Side-chain changes in a minibinder against a bacterial universal stress protein

The target was a bacterial universal stress protein: MIKIEKILFPTDFSACSKHALKYALDIAVERGAKLYILHVIPKINVPVGTGGLTFPVSKLYEDMENEAKKNIYRLVPKRFMEKIQVENIIIRGTPFQEINKAAQKYDIDLITIATHGRTGLSHAILGSTAERVVRTAPCPVLCVRYRER

The starting binder was: NDDDDNLSKSELEQKATDLFRERIQFLRDVLGYGSEPEDLKDPGDKAKYKSITQQITSVLKKLKKKQ

All structures and shifts in binding described here came from computation, not measurement.

1. The first variant had serine in place of binder Tyr33 and glutamate in place of Lys64. Tyr33 had packed against target Pro10, Thr11 and Asp12, and Lys64 against target Thr54. Predicted affinity stayed about level with the starting design, which remained the baseline, the design to be changed until a variant bettered it. Ser33 kept contact with Asp12 and a backbone hydrogen bond to target Thr129, perhaps cushioning the loss of the ring.

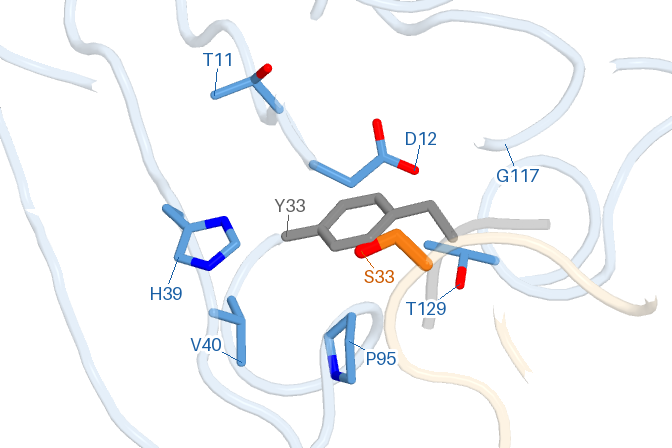
Serine in place of Tyr33, with the old side chain gray, the new one orange and target residues, including Asp12 and Thr129, blue. These views use one predicted model apiece and draw its polar contacts as dashes; the text counts only contacts that most of the models share.

2. Leucine was put in place of Arg23, which had hydrogen-bonded to the backbone of target Asn45. Against the baseline, this variant lost heavily on predicted affinity. It could not be placed reliably on the target, so contacts offered no explanation.

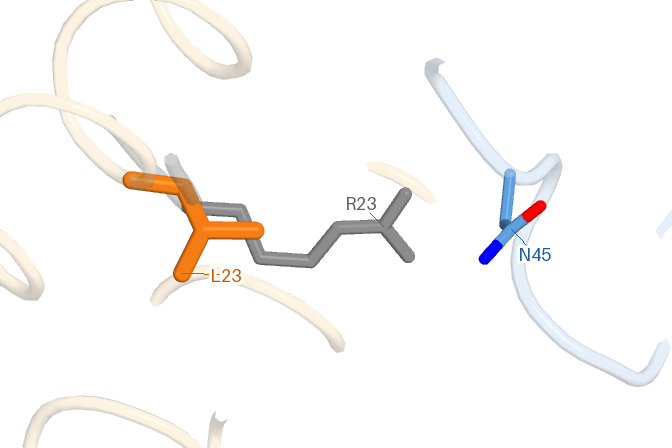
Leucine in place of Arg23, near target Asn45.

3. Isoleucine in place of Ala16 came with lysine in place of Asp39. Ala16 had touched target Phe55, while Asp39 had hydrogen-bonded to target Ser128 and formed a salt bridge with Arg132. The pair was predicted to be detrimental to binding. Ile16 still met Phe55, but Lys39 set a positive charge beside Arg132, making repulsion a plausible contributor.

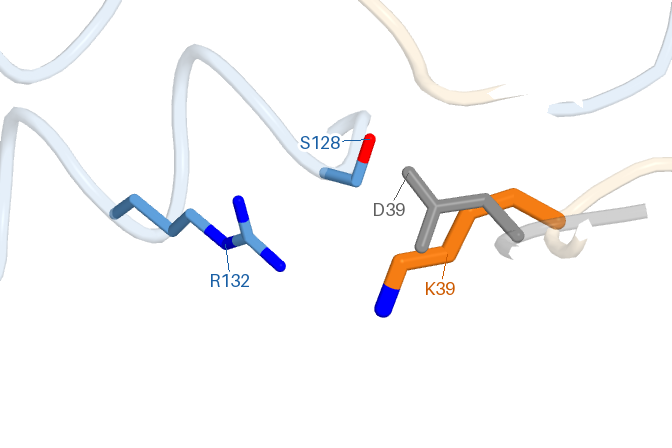
Lysine in place of Asp39, near target Ser128 and Arg132.

4. This variant carried glutamine in place of Arg23, the partner of target Asn45, and glycine in place of Leu31, which had grazed target Gly127 and Ser128. It was predicted to bind better and became the baseline. Both new residues only brushed those same neighbors, leaving the gain unexplained by contacts. Glycine may have eased the turn out of the first helix.

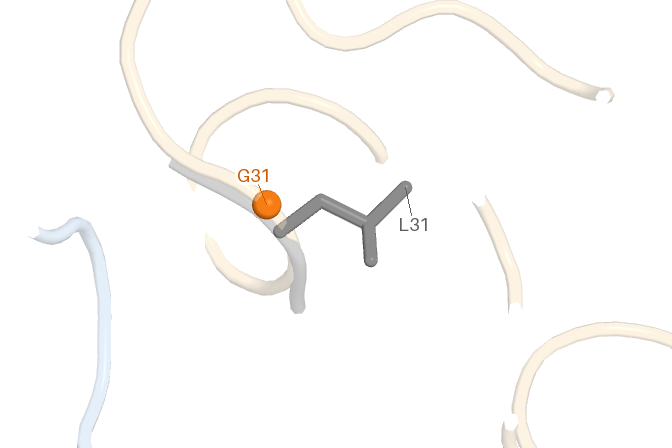
Glycine in place of Leu31, with no target residue near enough to show.

5. Aspartate went in place of Glu13, which had rested on target Pro56, and methionine in place of binder Leu60, which had met target Thr50 and Phe55. Together they disfavored binding in the model. The shorter Asp13 scarcely reached Pro56, and Met60 traded Phe55 for target Leu53, suggesting a looser hold on this target loop.

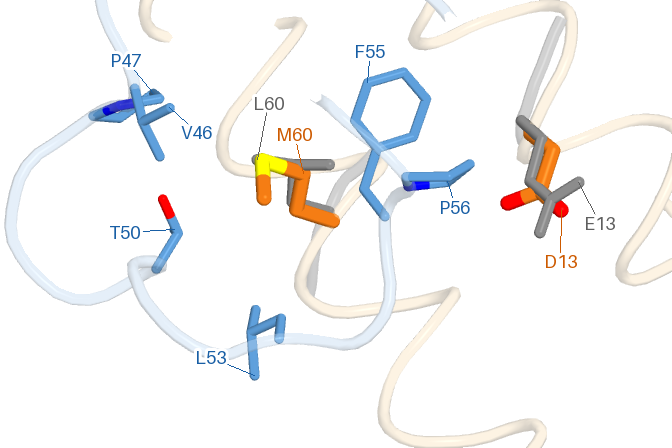
Methionine in place of Leu60 and aspartate in place of Glu13, near target Thr50, Leu53, Phe55 and Pro56.

6. Phenylalanine was tried in place of Tyr33, which had packed against target Pro10, Thr11, Asp12 and Pro95 and hydrogen-bonded to the backbones of Thr11 and Val40. The binder showed a computed gain in affinity and became the baseline. Phe33 added packing with target Ile113 and Thr129, and the backbones of binder Gly31 and Gly32 now bonded to Thr129. Removing the hydroxyl probably let the ring and its loop settle differently.

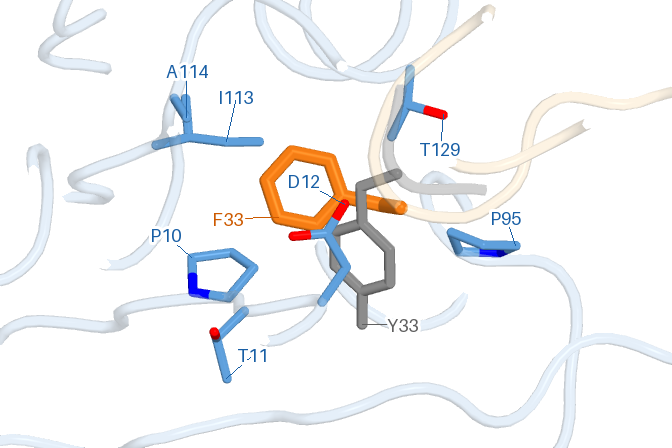
Phenylalanine in place of Tyr33, among target Pro10, Asp12, Pro95, Ile113 and Thr129.

7. Methionine in place of Glu13, beside target Pro56, accompanied arginine in place of Phe33, which had filled the pocket around target Pro10 and Ile113. The variant lost to the baseline by a wide margin in predicted affinity. Met13 kept its contact, but Arg33 lay outside the pocket against target Arg132. Lost packing and like charges were the likely costs.

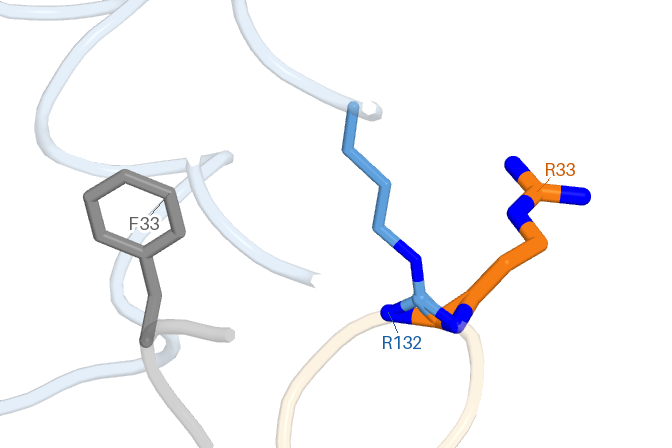
Arginine in place of Phe33, near target Arg132, with the old binder overlaid on the new pose.

8. Alanine was put in place of Phe20, and serine in place of Gln23. Phe20 had nestled among target Ile44, Val46, Pro47, Phe55 and Leu60, whereas Gln23 had only skimmed Asn45. The changes were predicted to be highly detrimental to binding. Ala20 reached only Phe55 and Ser23 had no lasting partner. A methyl group presumably could not fill the hydrophobic space left by the ring.

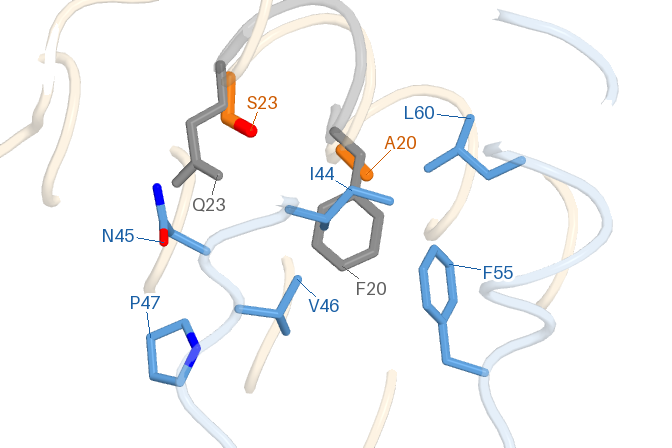
Alanine in place of Phe20 and serine in place of Gln23, near target Ile44, Asn45, Val46, Pro47, Phe55 and Leu60.

9. Proline went in place of Ser35, which had lightly touched target Ser128 and Thr129, and glutamate in place of Thr57, which had met target Thr50. The variant was expected to bind worse. Glu57 shifted to target Pro47, and binder Gly31 lost its backbone bond to Thr129, possibly because proline constrained the loop.

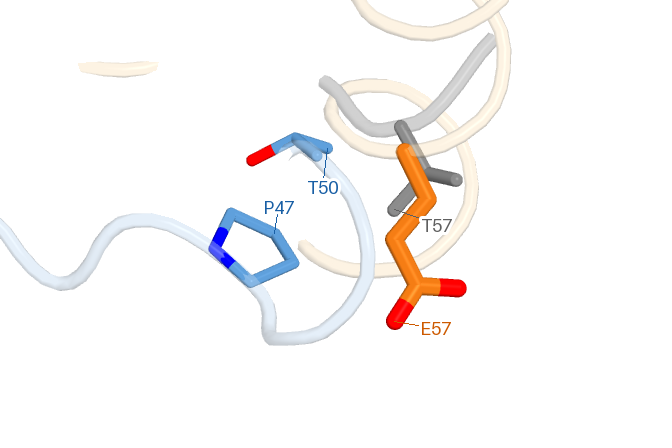
Glutamate in place of Thr57, near target Pro47 and Thr50.

10. Glutamate in place of Ile24 was combined with histidine in place of Val30. Ile24 had packed against target Pro42 and Met64, while Val30 had no regular target partner. The combination strongly disfavored modelled binding. Glu24 hardly reached Pro42, His30 found no partner, and binder residues 31 to 33 lost backbone bonds to target Thr129 and Asp12. Both charge at a nonpolar patch and a disturbed loop could have contributed.

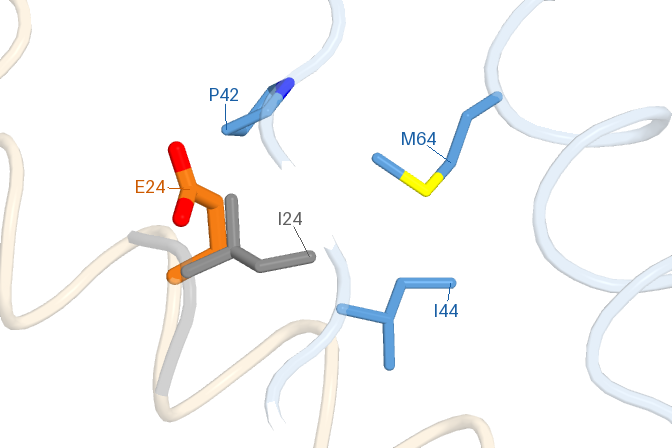
Glutamate in place of Ile24, near target Pro42, Ile44 and Met64.

11. Serine was tried in place of Thr17, which had glancing contact with target Phe55 and Leu60. The binder showed near parity with the baseline in predicted affinity, and the change was not kept. Ser17 made the same light contacts, so the missing methyl group apparently mattered little.

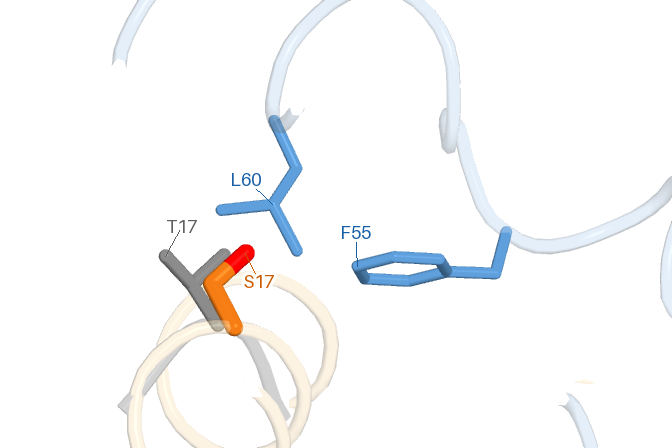
Serine in place of Thr17, near target Phe55 and Leu60.

12. Tyrosine went in place of Arg28, then hydrogen-bonded to target His39, and valine in place of Thr53, which had leaned on target Pro47. The variant fell far behind the baseline on computed affinity. Val53 kept its contact, and Tyr28 retained the His39 bond while adding packing with target Asp12 and Pro42. However, binder Ile24, Gly31 and Phe33 each lost an interaction, suggesting that the bulky ring displaced its neighbors.

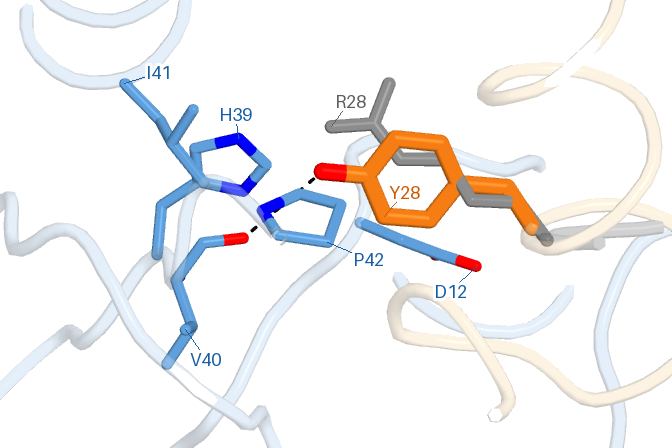
Tyrosine in place of Arg28, near target Asp12, His39, Val40 and Pro42.

13. Lysine in place of Glu13 and leucine in place of Arg28 altered the partners of target Pro56 and His39, respectively. They were predicted to harm binding. Lys13 left Pro56, and Leu28, unable to bond to His39, only grazed target Asp12, Gly117 and Arg118. Either loss might have been responsible.

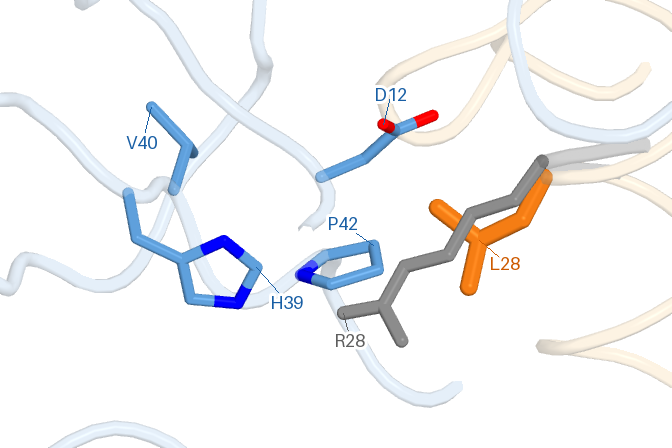
Leucine in place of Arg28, near target Asp12 and His39.

14. Histidine alone was put in place of Val30, which had made no persistent target contact. The variant was predicted to bind far worse. His30 merely brushed target Thr119, yet the backbone bonds lost in variant 10 disappeared again. Valine therefore seemed to support the loop's shape indirectly.

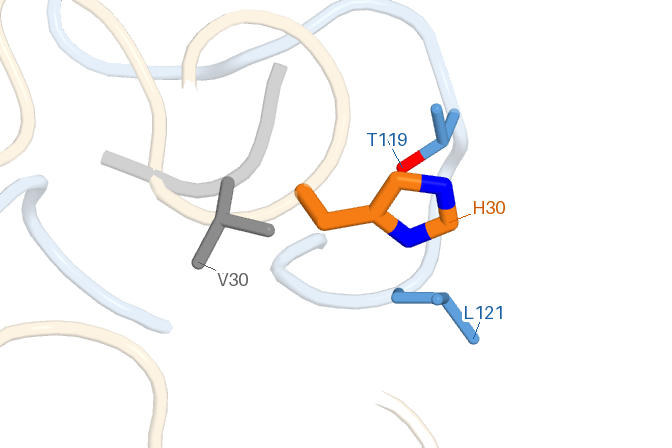
Histidine in place of Val30, near target Thr119 and Leu121.

15. Threonine went in place of Arg28, the partner of target His39, and tyrosine in place of Phe33, in the pocket around target Pro10 and Ile113. Together they favored predicted binding, giving a new baseline. Thr28 packed against target Asp12. Tyr33 kept most of the pocket contacts and bonded to the backbone of target Ala114, rather than Thr11 and Val40 as earlier. The smaller residue at 28 may have permitted this arrangement, though neither change was tested alone on this baseline.

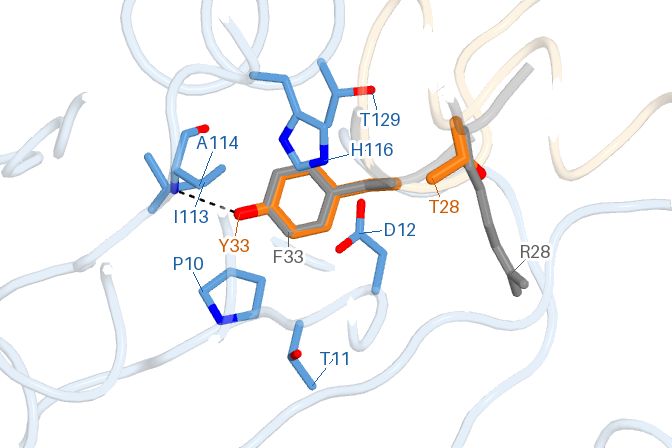
Tyrosine in place of Phe33 and threonine in place of Arg28, near target Pro10, Asp12, Ile113 and Ala114.

16. Serine in place of Thr17, at the edge of target Phe55 and Leu60, came with glutamine in place of Leu27, which had no stable target contact. The binder showed a large loss in predicted affinity. Neither residue gained contacts, and binder Gly31 and Gly32 lost their backbone bonds to the target. Since Ser17 had earlier been neutral, the polar Gln27 was the likelier cause, perhaps by upsetting the binder's own packing.

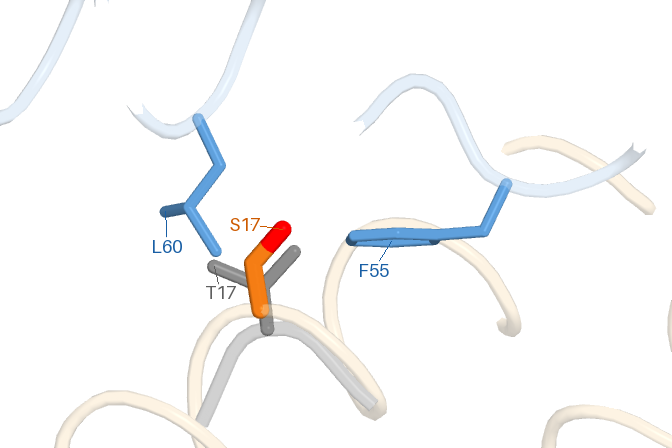
Serine in place of Thr17, beside target Phe55 and Leu60.

17. Serine in place of Thr17 was paired with alanine in place of Ser35. The old residues had skimmed target Phe55 and Leu60, and Ser128 and Thr129, respectively. Against the baseline, the variant lost on modelled affinity. Those light contacts persisted, but binder residues 31 to 33 lost backbone bonds to target Thr129 and Asp12, suggesting that Ser35 had helped position the loop.

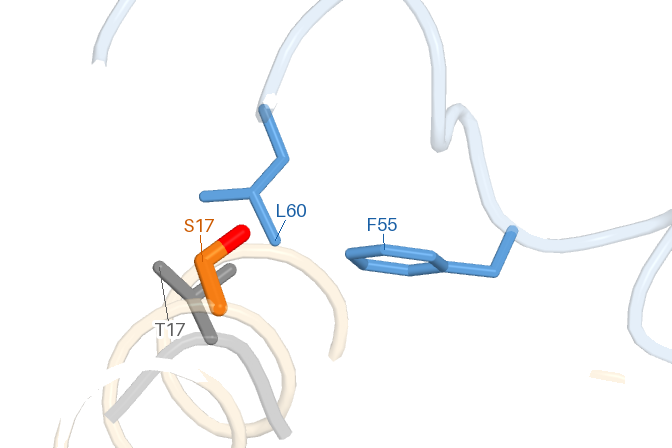
Serine in place of Thr17, with target Phe55 and Leu60.

18. Alanine was put in place of Thr57, which had rested against target Thr50. The change was predicted to be roughly neutral for binding and was not kept. Ala57 met target Pro47 instead, apparently an even exchange.

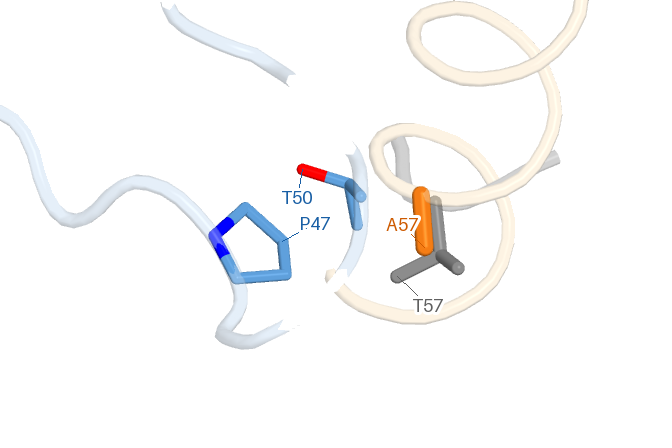
Alanine in place of Thr57, near target Pro47 and Thr50.

The best design was variant 15, predicted to bind far better than the start, with a confidently modelled interface. It carried glutamine in place of Arg23, threonine in place of Arg28 and glycine in place of Leu31, with position 33 back to tyrosine.

Its sequence was: NDDDDNLSKSELEQKATDLFREQIQFLTDVGGYGSEPEDLKDPGDKAKYKSITQQITSVLKKLKKKQ

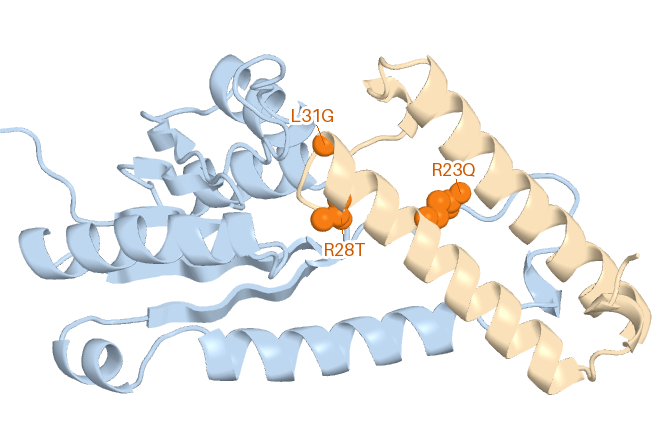
The final complex, with the target pale blue, the binder pale orange and side chains differing from the start as orange spheres.

Overall, the predictions favored a binder with two anchors. One was hydrophobic: aromatic Phe20 among target Ile44, Val46, Pro47, Phe55 and Leu60, flanked by binder Ile24 and Leu60. The other was the binder's loop, with tyrosine or phenylalanine at 33 in the pocket near target Pro10 and Ile113, and glycines at 31 and 32 bonding through their backbones to target Thr129. Around it, the predictions favored compact Thr28 alongside Tyr33, acidic Asp39 opposite target Arg132, and retention of Leu27, Val30 and Ser35 despite their scant target contact.

They disfavored leucine at 23 and histidine at 30, as well as paired changes that shrank Phe20, charged position 24, put tyrosine or leucine at 28, or brought positive charge near target Arg132. Every variant that lost the backbone bond between binder Gly31 and target Thr129 was predicted to bind worse, even when it gained contacts elsewhere.